# A nanobody against a PadR family transcriptional regulator

The target, a PadR family transcriptional regulator from Thermoprotei (possibly one domain of it): MAYQRLVKKMTIENLWMYILRLLVEKPMYGGEIIQALRERFGIKSAAVTIYVVLYRMEREGLIKKVKEDKKRGKRDGRAYYKPTIKGIKTLEQGLEFIKSTYMKLQVGEKDVNEIQR

The starting nanobody: QVKLEESGGGSVQTGGSLRLTCAASGRTYMVLQYGWFRQAPGKEREFVSGIRVKSGSTGYADSVKGRFTISRDNAKNTVDLQMNSLKPEDTAIYYCAATLYNGEDFDIDDFAYWGQGTQVTVSS

Co-folded model of the target and the binder:
């Protein structure tokens, strides 16, 4: 099923982009990320999958744990994540790729349309 | 990608004024914060002023409060720093910076995109 493959490729197999999109708004812990993925993007993934993705993103240098979380009015032992500079730039690149791909599919080659051949 | 270009730098006497402009281009609709930072010779780059795109709220380093004003023109896609009552201690290269991260404190480590800088020199 081509459409279902596209949805899987764009969501489940690339959760890093949605997670970064959430974390640029504020630091979040894993449970908060899981809930926000469902509520804002309709992404229903197993909790273990999300934690595996977070581990990989941290190893890739896209996110890091917040050193202090006391300022958020929460006193808990949870690990909060925030994006790194690499994460911010990677998110920008991912969003640019998607926008460029959509424009190419929607109207065809921009240069070809401008040339009018 | 976000491209930033500073202009308006130069030399002035103590007590003078300058207005710096940062022209932002590229994928600027994703930017959540702009900042001005400066680096004097032999010193680390330091925060001067910042502005949040959505709320319009601003922040200033203590050393510049009351003398400098940051503003943003959404239509022109520029971020200006009006610098009044300049002192020799304000002599530095001034950098415009941007981030897609909505941090609470304009932390230099959260700014992903940087201009090339513009020199400001304040003479006695």
């Amino acid at each position: 099923m081509a459409y279902q493959r596209l949805v899987k490729k764009m969501t489940i197999e690339n959760l890093w982009m949605y997670i970064l999109r959430l974390l640029v708004e504020k630091p979040m812990y894993g449970g908060e990320i899981i809930q926000a993925l469902r509520e804002r993007f309709g992404i229903k993934s197993a909790a273990v999958t999300i934690y595996v993705v977070l581990y990989r993103m941290e190893r890739e240098g896209l996110i890091k744990k917040v050193k202090e979380d006391k300022k958020r009015g929460k006193r808990d032992g949870r690990a909060y994540y925030k994006p790194t500079i690499k994460g911010i730039k990677t998110l920008e690149q991912g969003l640019e790729f998607i926008k460029s791909t959509y424009m190419k599919l929607q109207v065809g080659e921009k240069d070809v349309n401008e040339i009018q051949r | 990608q976000v491209k930033l270009e500073e202009s308006g730098g130069g030399s002035v006497q103590t007590g003078g004024s300058l207005r710096l402009t940062c022209a932002a281009s590229g994928r600027t609709y994703m930017v959540l914060q702009y900042g001005w930072f400066r680096q004097a010779p032999g010193k680390e780059r330091e925060f001067v002023s910042g502005i949040r795109v959505k709320s319009g709220s601003t922040g200033y380093a203590d050393s510049v409060k009351g003398r400098f004003t940051i503003s943003r023109d959404n239509a022109k896609n520029t971020v200006d720093l009006q610098m009044n009552s300049l002192k020799p201690e304000d002599t530095a290269i001034y950098y415009c910076a941007a981030t897609l991260y909505n941090g609470e404190d304009f932390d230099i480590d959260d700014f992903a995109y940087w201009g090339q800088g513009t020199q400001v020199t304040v003479s006695s």

The site is mostly helical. One target helix presents Ile85, Ile88, Lys89, Leu91, Glu92, Leu95 and Glu96, and another supplies Arg21, Leu23, Val24 and Glu25. Beside them lie Pro27 in a loop and Lys82 and Pro83 in a strand. The nanobody meets this surface mainly through CDR1 and CDR3.

Numbering is sequential along each chain, with no antibody scheme applied, and all mutations are in the nanobody. Every structure and binding effect described here is predicted, and none is measured.

## The helix face from Ile85 to Glu96

Trial 1, p.Ala112Phe in CDR3, is predicted to impair binding severely. Ala112 sits against the target's Ile85, Ile88 and Lys89, and with phenylalanine the complex cannot be modelled reliably. A ring probably needs more room than the helix leaves here.

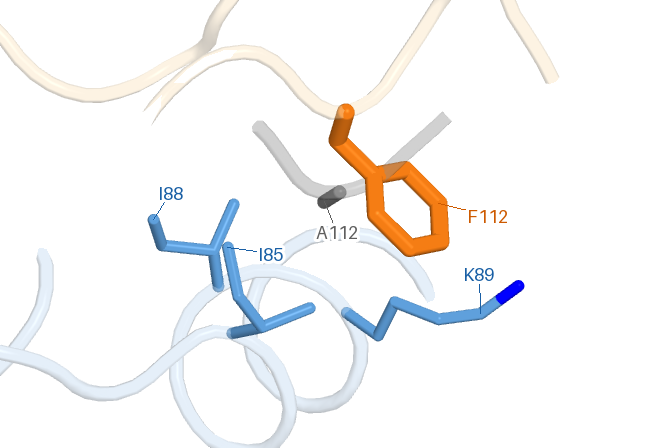
The p.Ala112Phe mutation near Ile85, Ile88 and Lys89, with the old side chain gray, the new one orange and target residues blue. These views use one predicted model apiece and draw its polar contacts as dashes; some don't hold up in repeat predictions, and the text doesn't count them.

Trial 2 combines p.Arg27Lys, p.Met30Leu and p.Asp110Glu, and ranks far worse. Originally, Arg27 forms salt bridges with the target's Glu92 and Glu96, Met30 rests on Glu92 and Leu95, and Asp110 pairs with Lys82. These conservative swaps keep the charges but alter reach and shape. No dependable pose emerges, and their effects cannot be separated.

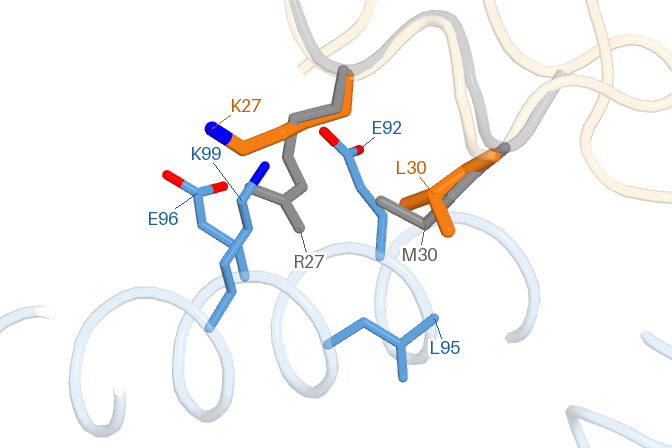
The p.Arg27Lys and p.Met30Leu mutations beside target Glu92, Leu95, Glu96 and Lys99.

Trial 3, p.Arg27His, brings a predicted gain and becomes the best design so far. Arginine pairs with the target's Glu92 and Glu96 but also brings its charge close to Lys99. Histidine lies against both glutamates and hydrogen-bonds to them. Keeping polar contacts without that repulsion may be what helps in this setting.

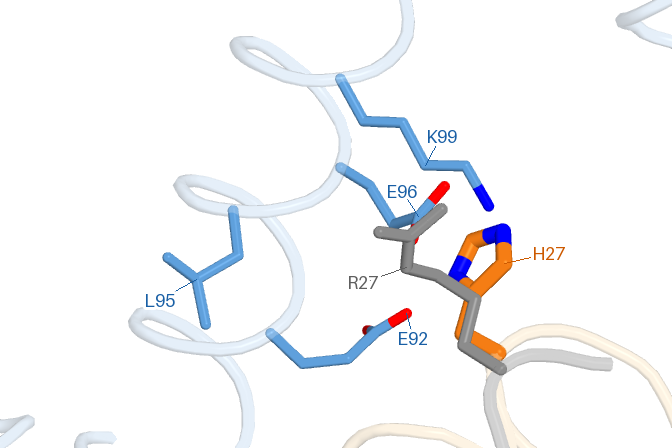
The p.Arg27His mutation with target Glu92, Leu95, Glu96 and Lys99.

In trial 4, the predicted effect of p.Tyr113Arg is negative. Tyr113 leans on the target's Lys89. Arginine keeps that contact and adds a salt bridge to Glu92, but places a positive charge next to the lysine. Meanwhile, the binder's His27 loses Glu92 and its Ala112 loses Ile85, so the new bridge apparently costs more than it returns.

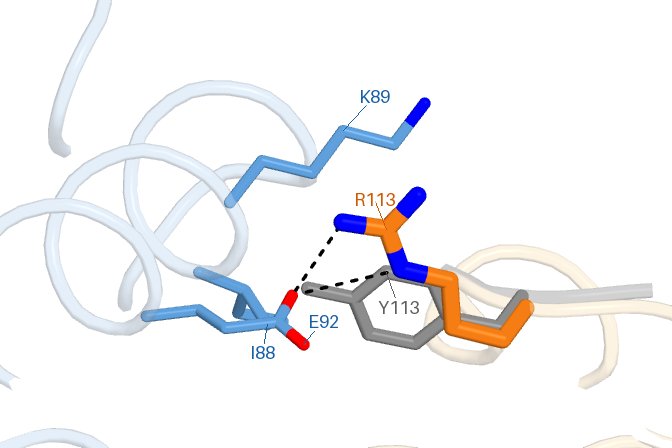
The p.Tyr113Arg mutation beside target Ile88, Lys89 and Glu92.

## The patch around Val24 and Pro83, and the neighbouring helix

Trial 5 makes p.His27Arg, p.Met30Leu and p.Tyr101Ile together, for a large predicted loss. In the best design so far, His27 and Met30 cover the target's Glu92 to Glu96 stretch, while Tyr101 nestles among Val24, Lys82, Pro83 and Ile88. Isoleucine may fill that patch less well than a flat ring, but three changes and no credible pose leave the cause open.

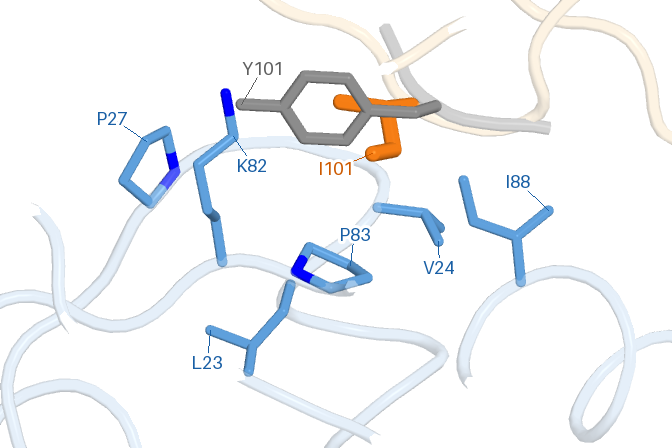
The p.Tyr101Ile mutation among target Leu23, Val24, Pro27, Lys82, Pro83 and Ile88.

With p.Tyr101Arg alone, trial 6 is expected to be a much weaker binder. The model no longer settles on a placement. Tyrosine's surroundings are largely nonpolar and include the target's Lys82, so a flexible, positively charged side chain is plausibly a poor match.

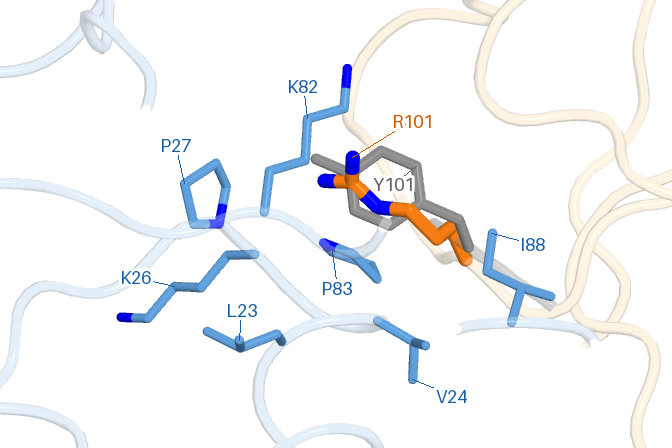
The p.Tyr101Arg mutation with target Leu23, Val24, Lys26, Pro27, Lys82, Pro83 and Ile88.

The trio in trial 7, p.His27Asn, p.Phe111Val and p.Tyr113Asp, ranks far worse. It replaces the histidine bonded to the target's Glu92 and Glu96, a phenylalanine that only grazes Ile85, and the tyrosine on Lys89. Aspartate could suit that lysine, but it gives up the ring and adds negative charge near an acidic stretch. The pose is too uncertain to assign responsibility.

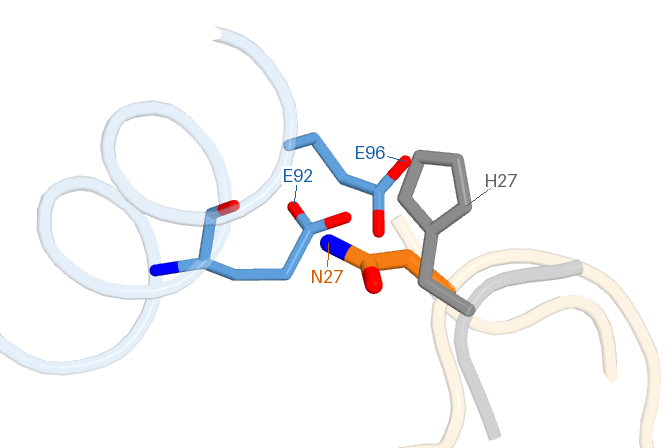
The p.His27Asn mutation, laid onto the earlier design's pose, beside target Glu92 and Glu96.

Trial 8 tests p.Tyr113Leu, and the predicted effect is strongly negative. Tyrosine's contact with the target's Lys89 gives way to an unresolved binding mode. Hydrophobicity alone seems insufficient here, perhaps because a ring lies better along a lysine side chain.

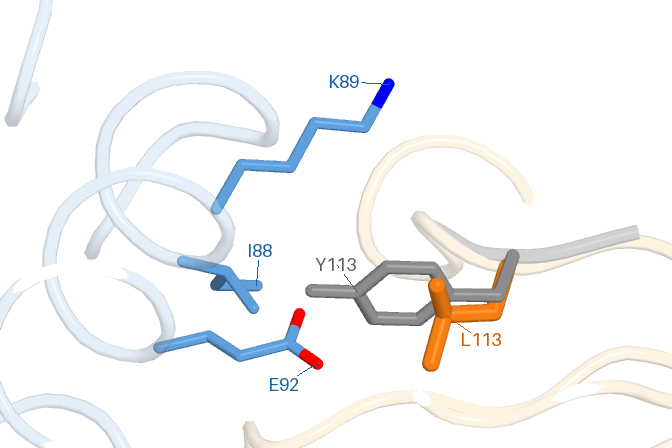
The p.Tyr113Leu mutation near target Ile88, Lys89 and Glu92.

In trial 9, p.Tyr101Phe, p.Asp105Gly and p.Ala112Leu are together predicted to impair binding greatly. They remove a hydroxyl from the ring in the target's Val24 patch, trim a residue that brushes Lys70, and add bulk against Ile85, Ile88 and Lys89. No trustworthy pose results. Crowding at binder position 112 would echo trial 1, though it is not isolated here.

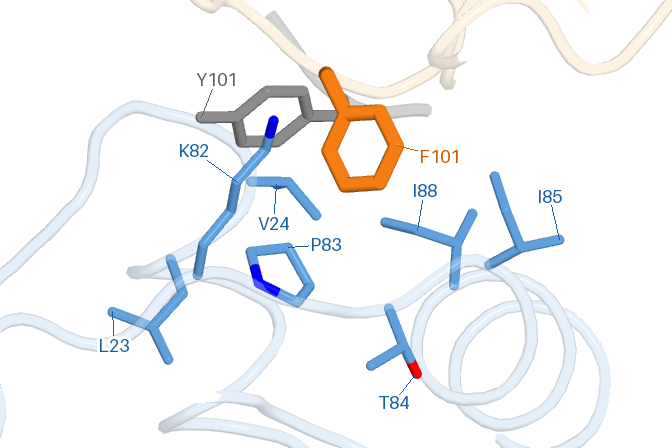
The p.Tyr101Phe mutation with target Leu23, Val24, Lys82, Pro83, Thr84, Ile85 and Ile88.

## The nonpolar surface from Val24 to Leu95

Trial 10, p.Leu100Trp, is predicted to improve binding and is carried forward. Leucine reaches the target's Ile88 and Glu92, whereas tryptophan also spans Leu91 and Leu95, probably burying more nonpolar surface. Its binder neighbours adjust: Met30 leaves Glu92 and Leu95 for Arg21, Tyr101 trades Ile88 for Pro27, and Tyr113 picks up Ile88.

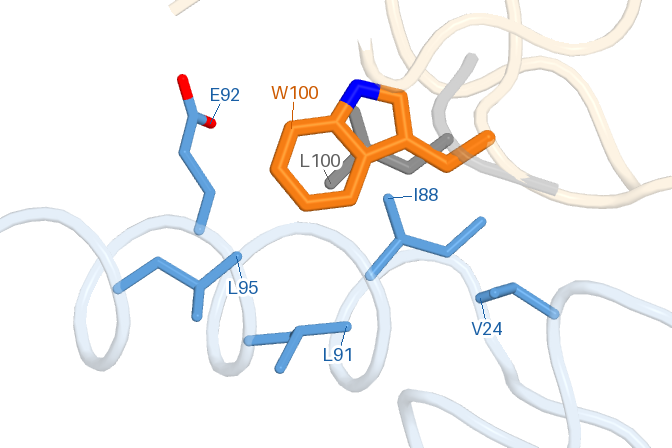
The p.Leu100Trp mutation against target Val24, Ile88, Leu91, Glu92 and Leu95.

Trial 11 brings in p.Tyr101Trp, p.Asp110Phe and p.Phe111Ile, and the predicted loss is large. The mutations enlarge the ring lying on the target's Val24, Pro27, Lys82 and Pro83, remove the acid paired with Lys82, and alter a marginal contact with Ile85. Crowding or the missing salt bridge could matter, but the complex is too poorly defined to say.

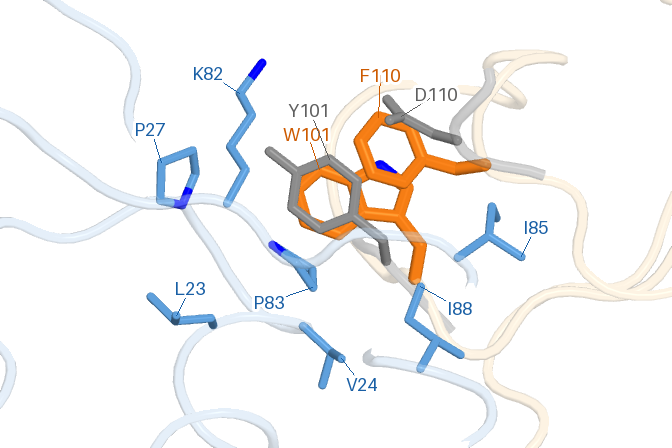
The p.Tyr101Trp and p.Asp110Phe mutations near target Val24, Pro27, Lys82, Pro83, Ile85 and Ile88.

Trial 12, p.Tyr101Gln, ranks worse. Glutamine keeps the target's Pro83 but loses Val24, Pro27 and Lys82. Together with the arginine result, this suggests that the patch prefers a broad ring to a slender polar chain.

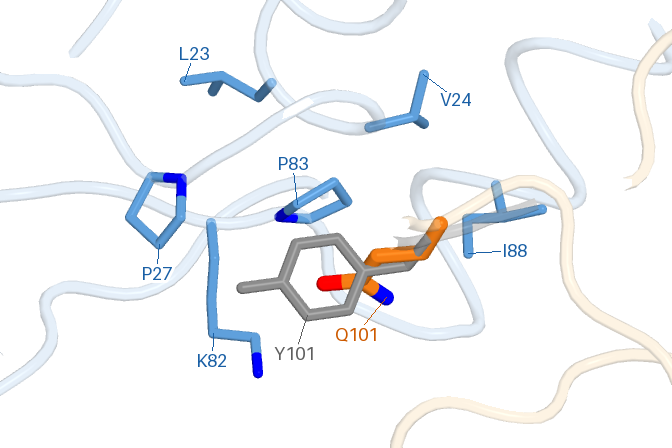
The p.Tyr101Gln mutation among target Leu23, Val24, Pro27, Lys82, Pro83 and Ile88.

## The rim and the centre of the site

Trial 13, with p.Leu32Ala, p.Glu104Pro and p.Asp105Thr, is expected to be a stronger binder, and all three mutations are kept. Beforehand, Leu32 only skims the target's Val24 and Glu25, Glu104 skims Lys71, and Asp105 has no persistent contact. None of the replacements touches the target consistently, so contacts do not explain the gain. Proline might stiffen CDR3, but no single mutation can take the credit.

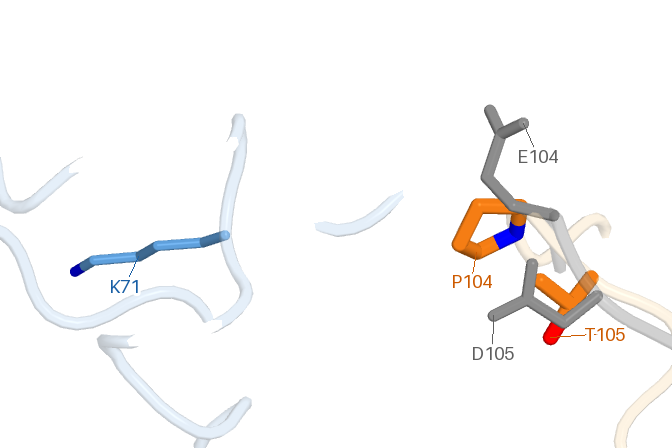
The p.Glu104Pro and p.Asp105Thr mutations, shown with target Lys71.

For trial 14, which joins p.Trp100Ser, p.Asn102Phe and p.Asp110Phe, the predicted effect is strongly negative. Serine hydrogen-bonds to the target's Glu92 but abandons Val24, Ile88, Leu91 and Leu95. Phe102 keeps asparagine's backbone hydrogen bond to Val24 and adds contact with Arg21, while Phe110 exchanges the Lys82 salt bridge for packing against Lys82, Pro83 and Ile88. Elsewhere, the binder's Tyr29 gains a hydrogen bond to Glu96 and its Gln1 loses one to Glu92. The new contacts apparently cannot repay the lost tryptophan and salt bridge, whose shares are unknown.

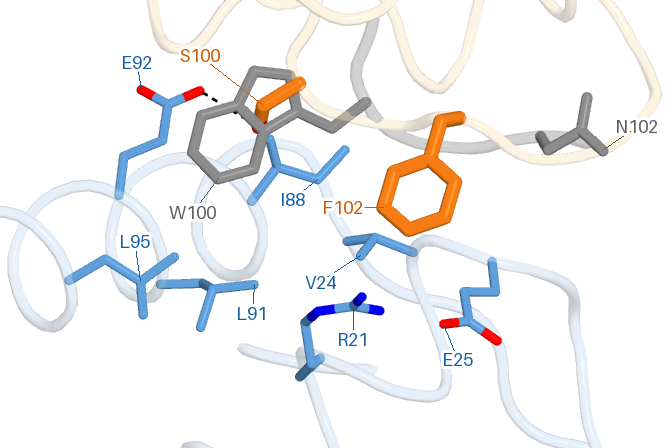
The p.Trp100Ser and p.Asn102Phe mutations with target Arg21, Val24, Glu25, Ile88, Leu91, Glu92 and Leu95.

## The charged edges at Glu96 and Lys82

Trial 15, the reversion p.His27Arg, ranks about the same, so histidine stays. Histidine touches the target's Glu92 and hydrogen-bonds to Glu96, while arginine forms a salt bridge with Glu96 but again approaches Lys99. The advantage seen in trial 3 thus seems to depend on the rest of the binder.

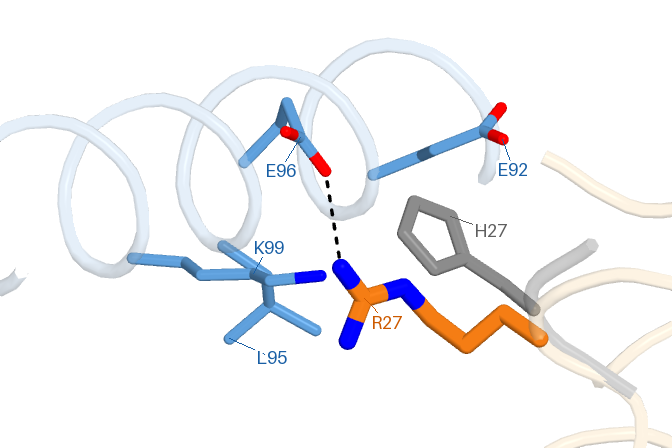
The p.His27Arg mutation beside target Glu92, Leu95, Glu96 and Lys99.

In trial 16, p.Asp109Glu leaves predicted binding essentially unchanged and is not adopted. Aspartate only just reaches the target's Ile85, and the longer glutamate forms a salt bridge with Lys82. That lysine already has the binder's Asp110 as a partner, which may be why another adds little.

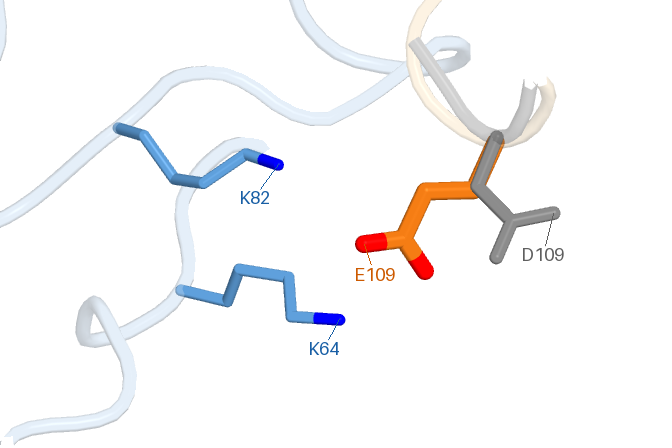
The p.Asp109Glu mutation with target Lys64 and Lys82.

## What the target wants

The best design overall comes from trial 13 and carries p.Arg27His, p.Leu32Ala, p.Leu100Trp, p.Glu104Pro and p.Asp105Thr. It ranks far better than the start, and its interface is predicted with confidence.

Its sequence: QVKLEESGGGSVQTGGSLRLTCAASGHTYMVAQYGWFRQAPGKEREFVSGIRVKSGSTGYADSVKGRFTISRDNAKNTVDLQMNSLKPEDTAIYYCAATWYNGPTFDIDDFAYWGQGTQVTVSS

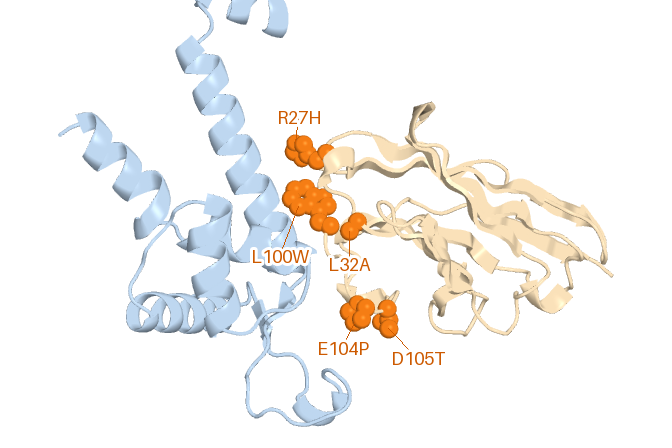
The final complex, with the target pale blue, the binder pale orange and side chains that differ from the start as orange spheres.

The predictions favor an aromatic centre in CDR3. Tryptophan at binder position 100 covers the target's Val24, Ile88, Leu91, Glu92 and Leu95, and tyrosine at 101 covers Val24, Pro27, Lys82 and Pro83. Binder position 112 appears to need a small side chain against Ile85 and Ile88. Tyrosine is preferred at 113, where it finally rests on Ile88 and hydrogen-bonds to Glu92.

Around this centre, the predictions favor a hydrogen-bond donor at binder position 27 for the target's Glu96, with histidine and arginine comparable in the final setting. The model also retains backbone hydrogen bonds from the binder's Gln1 to Glu92 and from its Asn102 to Val24, along with Asp110's salt bridge to Lys82, though none is tested alone.

They disfavor bulk at binder position 112, arginine or glutamine at 101, and arginine or leucine at 113. Added salt bridges bring no predicted gain here, whereas broader coverage of the target's nonpolar surface does.